Fitting a nanobody to a DUF3601 domain

A tryptophan in a surface loop is the bulkiest residue of the site studied here, on a DUF3601 domain-containing protein from Alphaproteobacteria. The binder is a nanobody of 118 residues. Nothing was measured in a laboratory: the structures and all changes in binding are computed predictions.

Target: MNQAWPATPFAHLVPERNYVVIRAFRDYDGADHPIGESWTFIGSSFLPYDDGLSLFAVIHGQRHQVRMQWRDEEQGPIIDNLSAYLQPKK

Starting nanobody: EVQLVESGGGLVQPGGSLRLSCAASGYIFGIELEGWYRQAPGKGREFVAAINDGGILYYADSVKGRFTISRDNSKNTVYLQMNSLRAEDTAVYYCAARRLSGNPRRYWGQGTQVTVSS

This is the structural model for those sequences.
Amino acid sequence: MNQAWPATPFAHLVPERNYVVIRAFRDYDGADHPIGESWTFIGSSFLPYDDGLSLFAVIHGQRHQVRMQWRDEEQGPIIDNLSAYLQPKK
Amino acid sequence: EVQLVESGGGLVQPGGSLRLSCAASGYIFGIELEGWYRQAPGKGREFVAAINDGGILYYADSVKGRFTISRDNSKNTVYLQMNSLRAEDTAVYYCAARRLSGNPRRYWGQGTQVTVSS
Repeated sequence: MNQAWPATPFAHLVPERNYVVIRAFRDYDGADHPIGESWTFIGSSFLPYDDGLSLFAVIHGQRHQVRMQWRDEEQGPIIDNLSAYLQPKK
Repeated sequence: EVQLVESGGGLVQPGGSLRLSCAASGYIFGIELEGWYRQAPGKGREFVAAINDGGILYYADSVKGRFTISRDNSKNTVYLQMNSLRAEDTAVYYCAARRLSGNPRRYWGQGTQVTVSS
């Protein structure tokens, strides 16, 4: 499958802008995103079938797909308050 | 606030048809209508059909070929045409929407009852 990821903004995240994690969180795949982690945001996608939000970013020089489920018992609280977790990097 | 109002539910015999509507009103800036979910008594809410911002259609396997989702952006309304209804389609049908800018949020309507009974 080609990795042609969409450059769709999400919340306060704008493609090609830099962000830093200011509150740690764990994504759907169990990966940790610690305070200080730097993102260059690529874009987002949403799959309604499984409430699946993907945030695409360059992290540590590599392209990543950060998956989250938009459900109260999963990553919904993180998604609903995303600016508390990711903020623009000066 | 945005408000989502579903309509078009009712009692129908197996094999019948219904058309649901969901109109968004109030503060609709940044709101994208997603589509439809349903919840039968004692069960969790399940996905039925959706249309994304690029016009791509998604259907649950259980409704493919019988249900059709459409959207009229000029009326801030999404529709679900339900044909060949079966008893297992009995549920409260909820419209969903999301705000994509600022504070992201999912919104749900109050629901409209669909009952398929002979």

Numbering runs sequentially along each chain, without an antibody scheme. In the starting model, the binder's CDR3 loop lies against target F10, A11, F46, D51, W70 and I79, while its framework and CDR2 meet target L47, P48 and Y49. Each candidate carries mutations in the nanobody and is compared with the parent, the best design so far.

Problem. What does L33M, in CDR1, do to binding?

Solution. Predicted affinity stays about level, and the parent is kept. Neither leucine nor methionine makes steady contact with the target here. Elsewhere, binder E34 settles against target F46 and binder L100 against target W70, to no clear benefit.

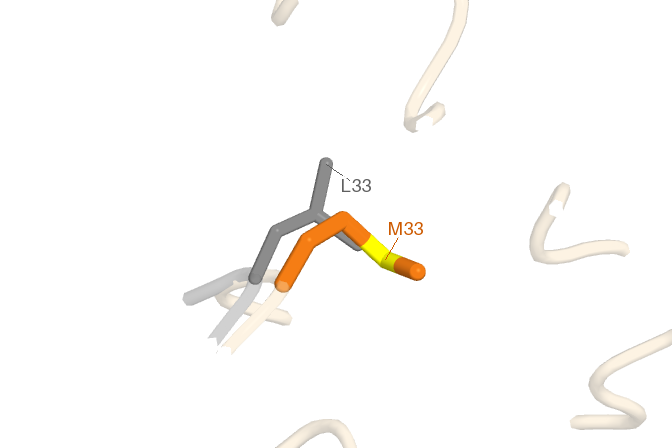
L33M, with no target residue near enough to draw; close-ups show the old side chain in gray, the new in orange and target residues in blue. Each close-up shows one of several predicted models, with close polar atoms joined by dashes; the discussion ignores those that don't recur across predictions.

Problem. How does R106P, in CDR3, fare?

Solution. Predicted affinity decreases, so the mutation is dropped. The arginine forms a salt bridge with target D51, lies against target W70 and hydrogen bonds to its backbone. Proline has neither the charge nor a hydrogen-bond donor, which probably explains why the candidate cannot be placed reliably on the target.

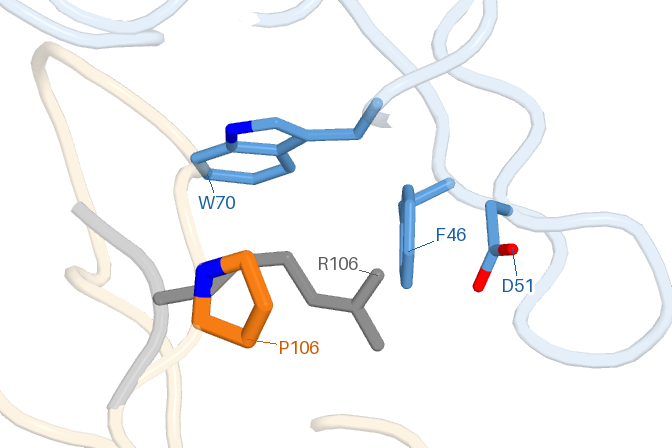
R106P laid onto the parent's pose, with target F46, D51 and W70.

Problem. What follows from L100I, in CDR3?

Solution. Predicted affinity increases, and this candidate becomes the parent. Both residues make a backbone hydrogen bond with target A11, but isoleucine also packs against target F10 and W70. Branching closer to the backbone seems to bring its nonpolar surface onto those rings.

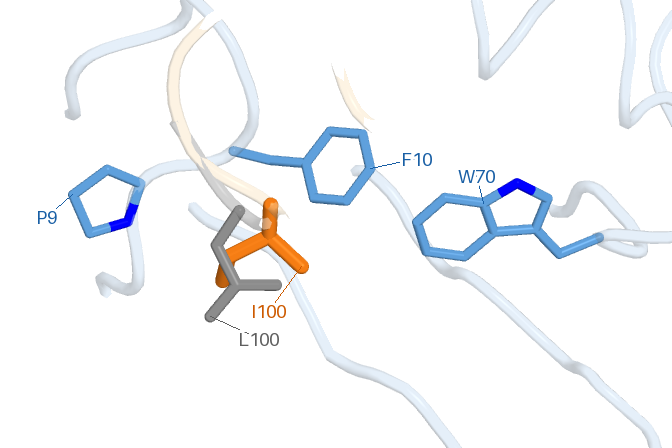
L100I with target P9, F10 and W70.

Problem. How does the new parent respond to R106V?

Solution. Predicted affinity decreases sharply, and arginine stays. No dependable binding pose emerges. Valine is short and nonpolar, so it presumably cannot replace the salt bridge to target D51 or the hydrogen bond to the target W70 backbone.

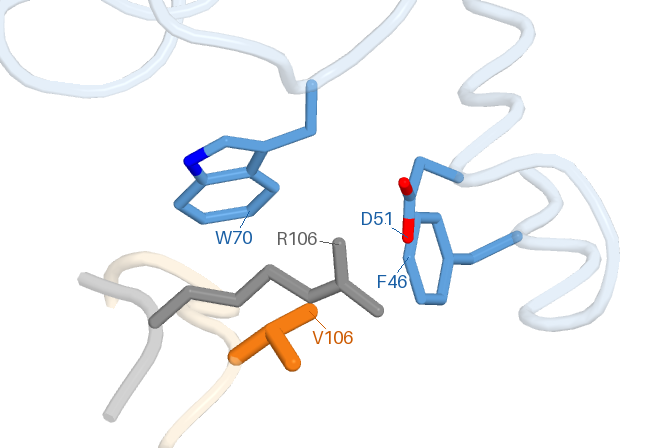
R106V with target F46, D51 and W70.

Problem. What is the effect of Y58V, in CDR2?

Solution. The candidate is set aside with a decrease in predicted affinity. Tyrosine rests on target P48, a common pairing of aromatic ring and proline, whereas valine only grazes target Y49. Binder P104 gains contact with target D80, but binder I100 leaves target F10 and binder R106 loses its hydrogen bond to target W70. Removing the ring may unsettle the wider interface.

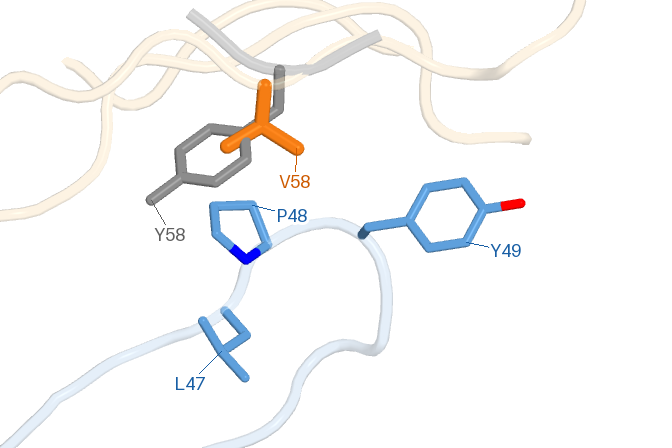
Y58V with target L47, P48 and Y49.

Problem. What happens with R106W?

Solution. There is a large decrease in predicted affinity, and the parent stands. The model finds no convincing arrangement for the complex. Tryptophan could in principle stack on target W70, but it cannot form arginine's salt bridge with target D51, so size alone appears insufficient.

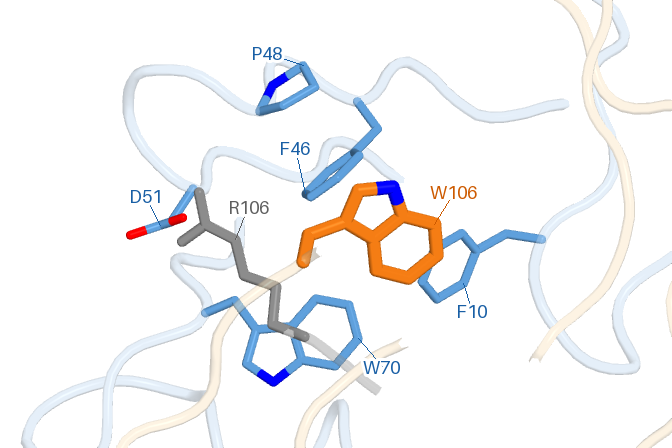
R106W with target F10, F46, P48, D51 and W70.

Problem. What does S101P, in CDR3, bring?

Solution. Predicted affinity decreases steeply, and the mutation is discarded. Serine only brushes target A11, yet with proline the pose becomes uncertain. The neighbouring binder residues 100 and 102 both hydrogen bond to target A11 through their backbones, and proline's rigid ring may distort that stretch.

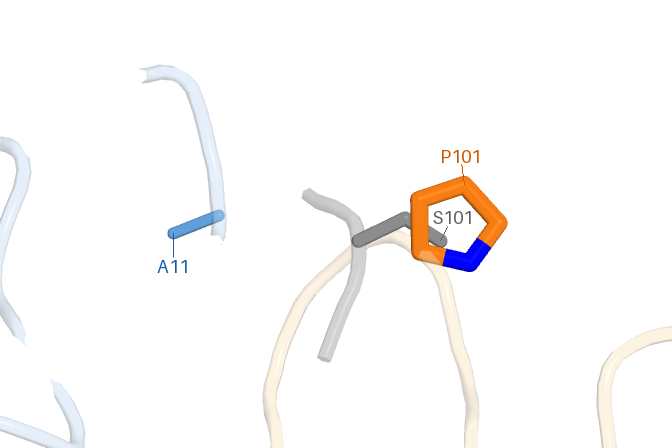
S101P with target A11.

Problem. How do Y58T in CDR2 and P104Y in CDR3 perform together?

Solution. The pair decreases predicted affinity greatly, and neither is kept. In the parent, binder Y58 covers target P48, while binder P104 nestles among target F10, A11, W70 and I79. The candidate has no trustworthy pose. Threonine may leave P48 uncovered and tyrosine may crowd the space that proline fits, but their effects cannot be separated.

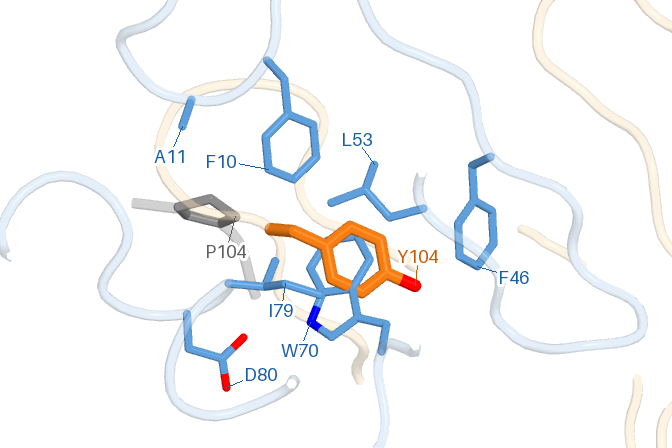
P104Y laid onto the parent's pose, with target residues including F10, A11, W70 and I79.

Problem. What does S101L do?

Solution. An increase in predicted affinity makes this the new parent. Where serine hardly reaches target A11, leucine packs against target P9. It probably adds hydrophobic contact without constraining the backbone as proline would.

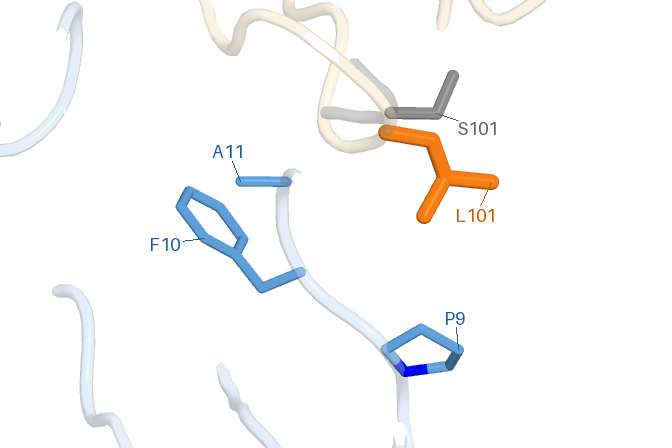
S101L with target P9, F10 and A11.

Problem. What comes of combining R98Y and G102E, both in CDR3?

Solution. Predicted affinity increases, and both mutations are carried forward. Tyrosine preserves arginine's packing on target F46 and W70 and adds a hydrogen bond to target D51. Glutamate keeps glycine's backbone hydrogen bond with target A11. Meanwhile, binder R106 moves its salt bridging from target D51 to D72 and D80, binder L33 reaches target P48, and binder E34 leaves target F46. The polar contacts may now be better distributed, though neither mutation can be credited alone.

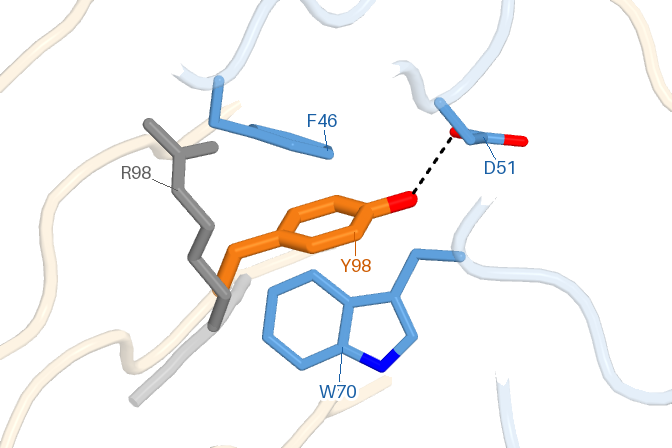
R98Y with target F46, D51 and W70.

Problem. How does I100F compare with its parent?

Solution. Predicted affinity increases, so phenylalanine is adopted. In this parent, isoleucine packs only on target F10. Phenylalanine spans target F10, F46 and W70 while retaining the backbone hydrogen bond to target A11, and binder L33 gains contact with F46. A broad ring seems to fill this aromatic cluster better than either aliphatic side chain.

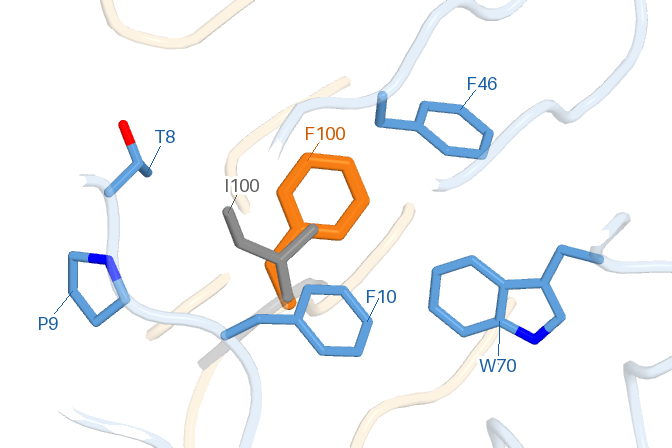
I100F with target T8, P9, F10, F46 and W70.

Problem. What is the result of Y98I?

Solution. Predicted affinity decreases, and tyrosine remains. Isoleucine still packs on target F46 and W70 but cannot hydrogen bond to target D51. Binder R106 returns to D51, giving up target D72 and D80. This suggests that tyrosine's hydroxyl satisfies D51 and frees the arginine for the other aspartates.

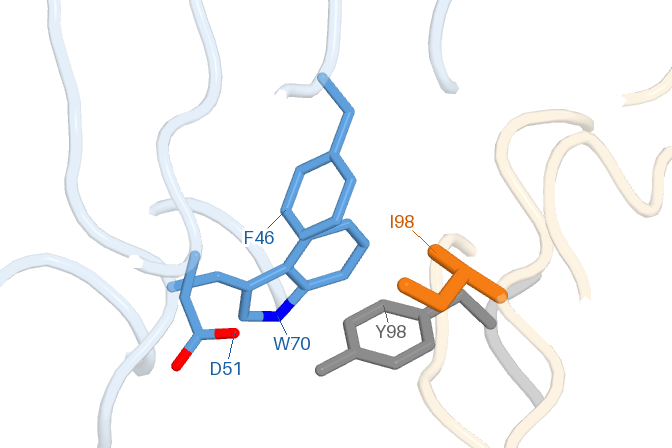
Y98I with target F46, D51 and W70.

Problem. What do F100R and R106N do in combination?

Solution. They cause a large decrease in predicted affinity and are both rejected. The complex can no longer be modelled with confidence. F100R puts a charge where a ring meets target F10, F46 and W70, while R106N removes the charge that pairs with target D72 and D80. Either could be responsible.

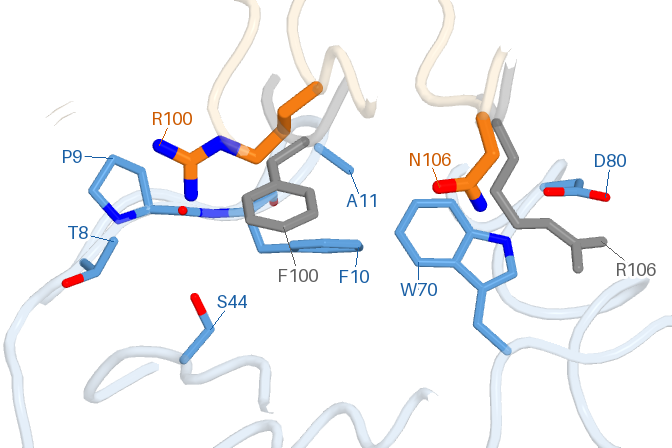
F100R and R106N laid onto the parent's pose, with target residues including F10, A11, W70 and D80.

Problem. What does L33M do in the current parent?

Solution. Predicted affinity is essentially unchanged, so leucine stays. The position now touches target F46 and P48, and methionine makes the same contacts. These similarly sized hydrophobic side chains appear interchangeable here.

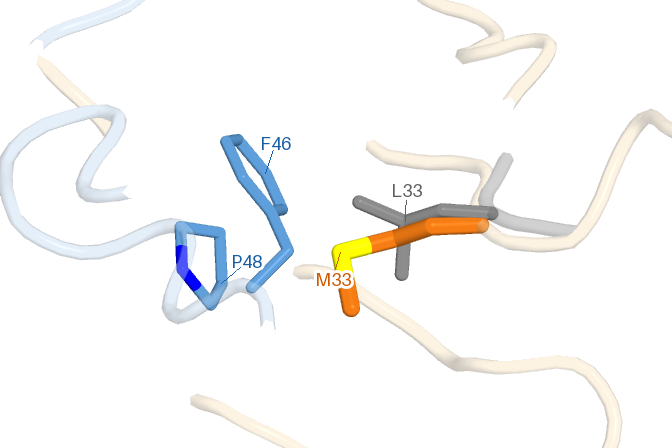
L33M with target F46 and P48.

Problem. How does R106H fare?

Solution. Predicted affinity decreases, leaving the parent in place. Histidine still lies against target W70 but loses the hydrogen bond to its backbone and the salt bridges to target D72 and D80, probably because it is shorter and mostly uncharged. New contacts, from binder L101 to target F10 and from binder R105 to the target D80 backbone, do not compensate.

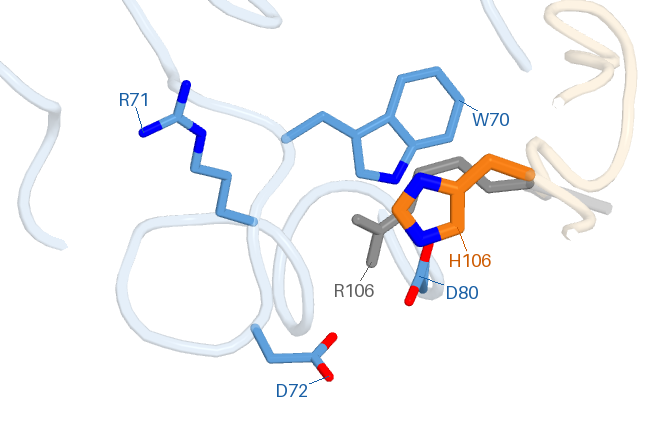
R106H with target W70, R71, D72 and D80.

Problem. What follows from Y98D?

Solution. Predicted affinity decreases sharply, and the mutation is not kept. No reliable pose is found. Aspartate lacks the ring that packs on target F46 and W70, and it would replace a hydrogen bond to target D51 with a repelling charge. Losing both packing and polar fit may explain why it does worse than isoleucine.

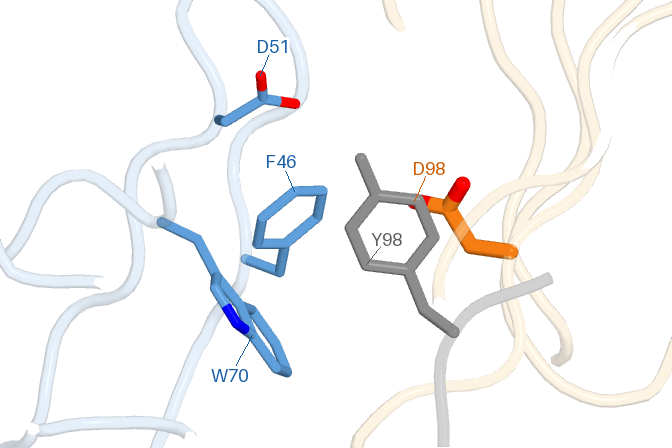
Y98D with target F46, D51 and W70.

The best design overall carries R98Y, L100F, S101L and G102E relative to the start. Its predicted affinity is far higher, and its interface is modelled with confidence.

Final nanobody: EVQLVESGGGLVQPGGSLRLSCAASGYIFGIELEGWYRQAPGKGREFVAAINDGGILYYADSVKGRFTISRDNSKNTVYLQMNSLRAEDTAVYYCAAYRFLENPRRYWGQGTQVTVSS

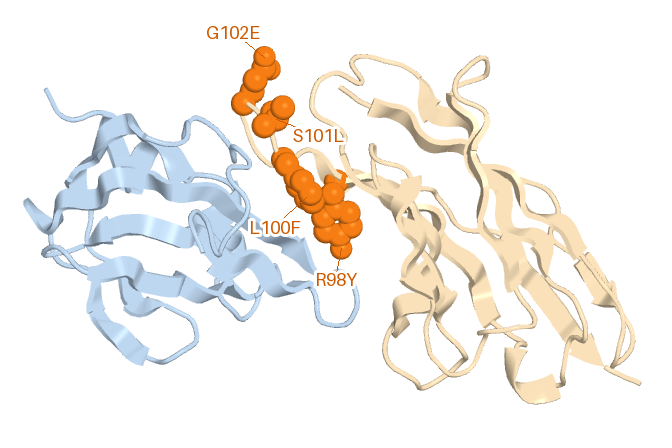
The final complex, with the target in pale blue, the binder in pale orange and side chains that differ from the start as orange spheres.

The predictions favor a binder whose CDR3 covers the target's aromatic F10, F46 and W70 while pairing with the nearby aspartates. Binder position 100 does best with phenylalanine, and 101 with a hydrophobic leucine that reaches target P9. At 98, tyrosine combines packing with a hydrogen bond to target D51. At 106, arginine outperforms every replacement tried, probably because it offers length, positive charge and hydrogen bonding together. Positions 100 and 102 hold target A11 through their backbones, and the contribution of the glutamate side chain at 102 remains unknown.

Outside CDR3, the predictions favor tyrosine at binder position 58, over target P48 and Y49, and accept leucine or methionine at 33. Binder F47 and A50 also cover target P48, and binder Y37 ends up hydrogen bonded to target D51, though these positions were never varied. The changes to avoid are proline at 101, loss of arginine at 106, a small side chain at 58, and an acidic or purely aliphatic one at 98. Tyrosine at 104 and arginine at 100 are also suspect, although each was tried only alongside another mutation.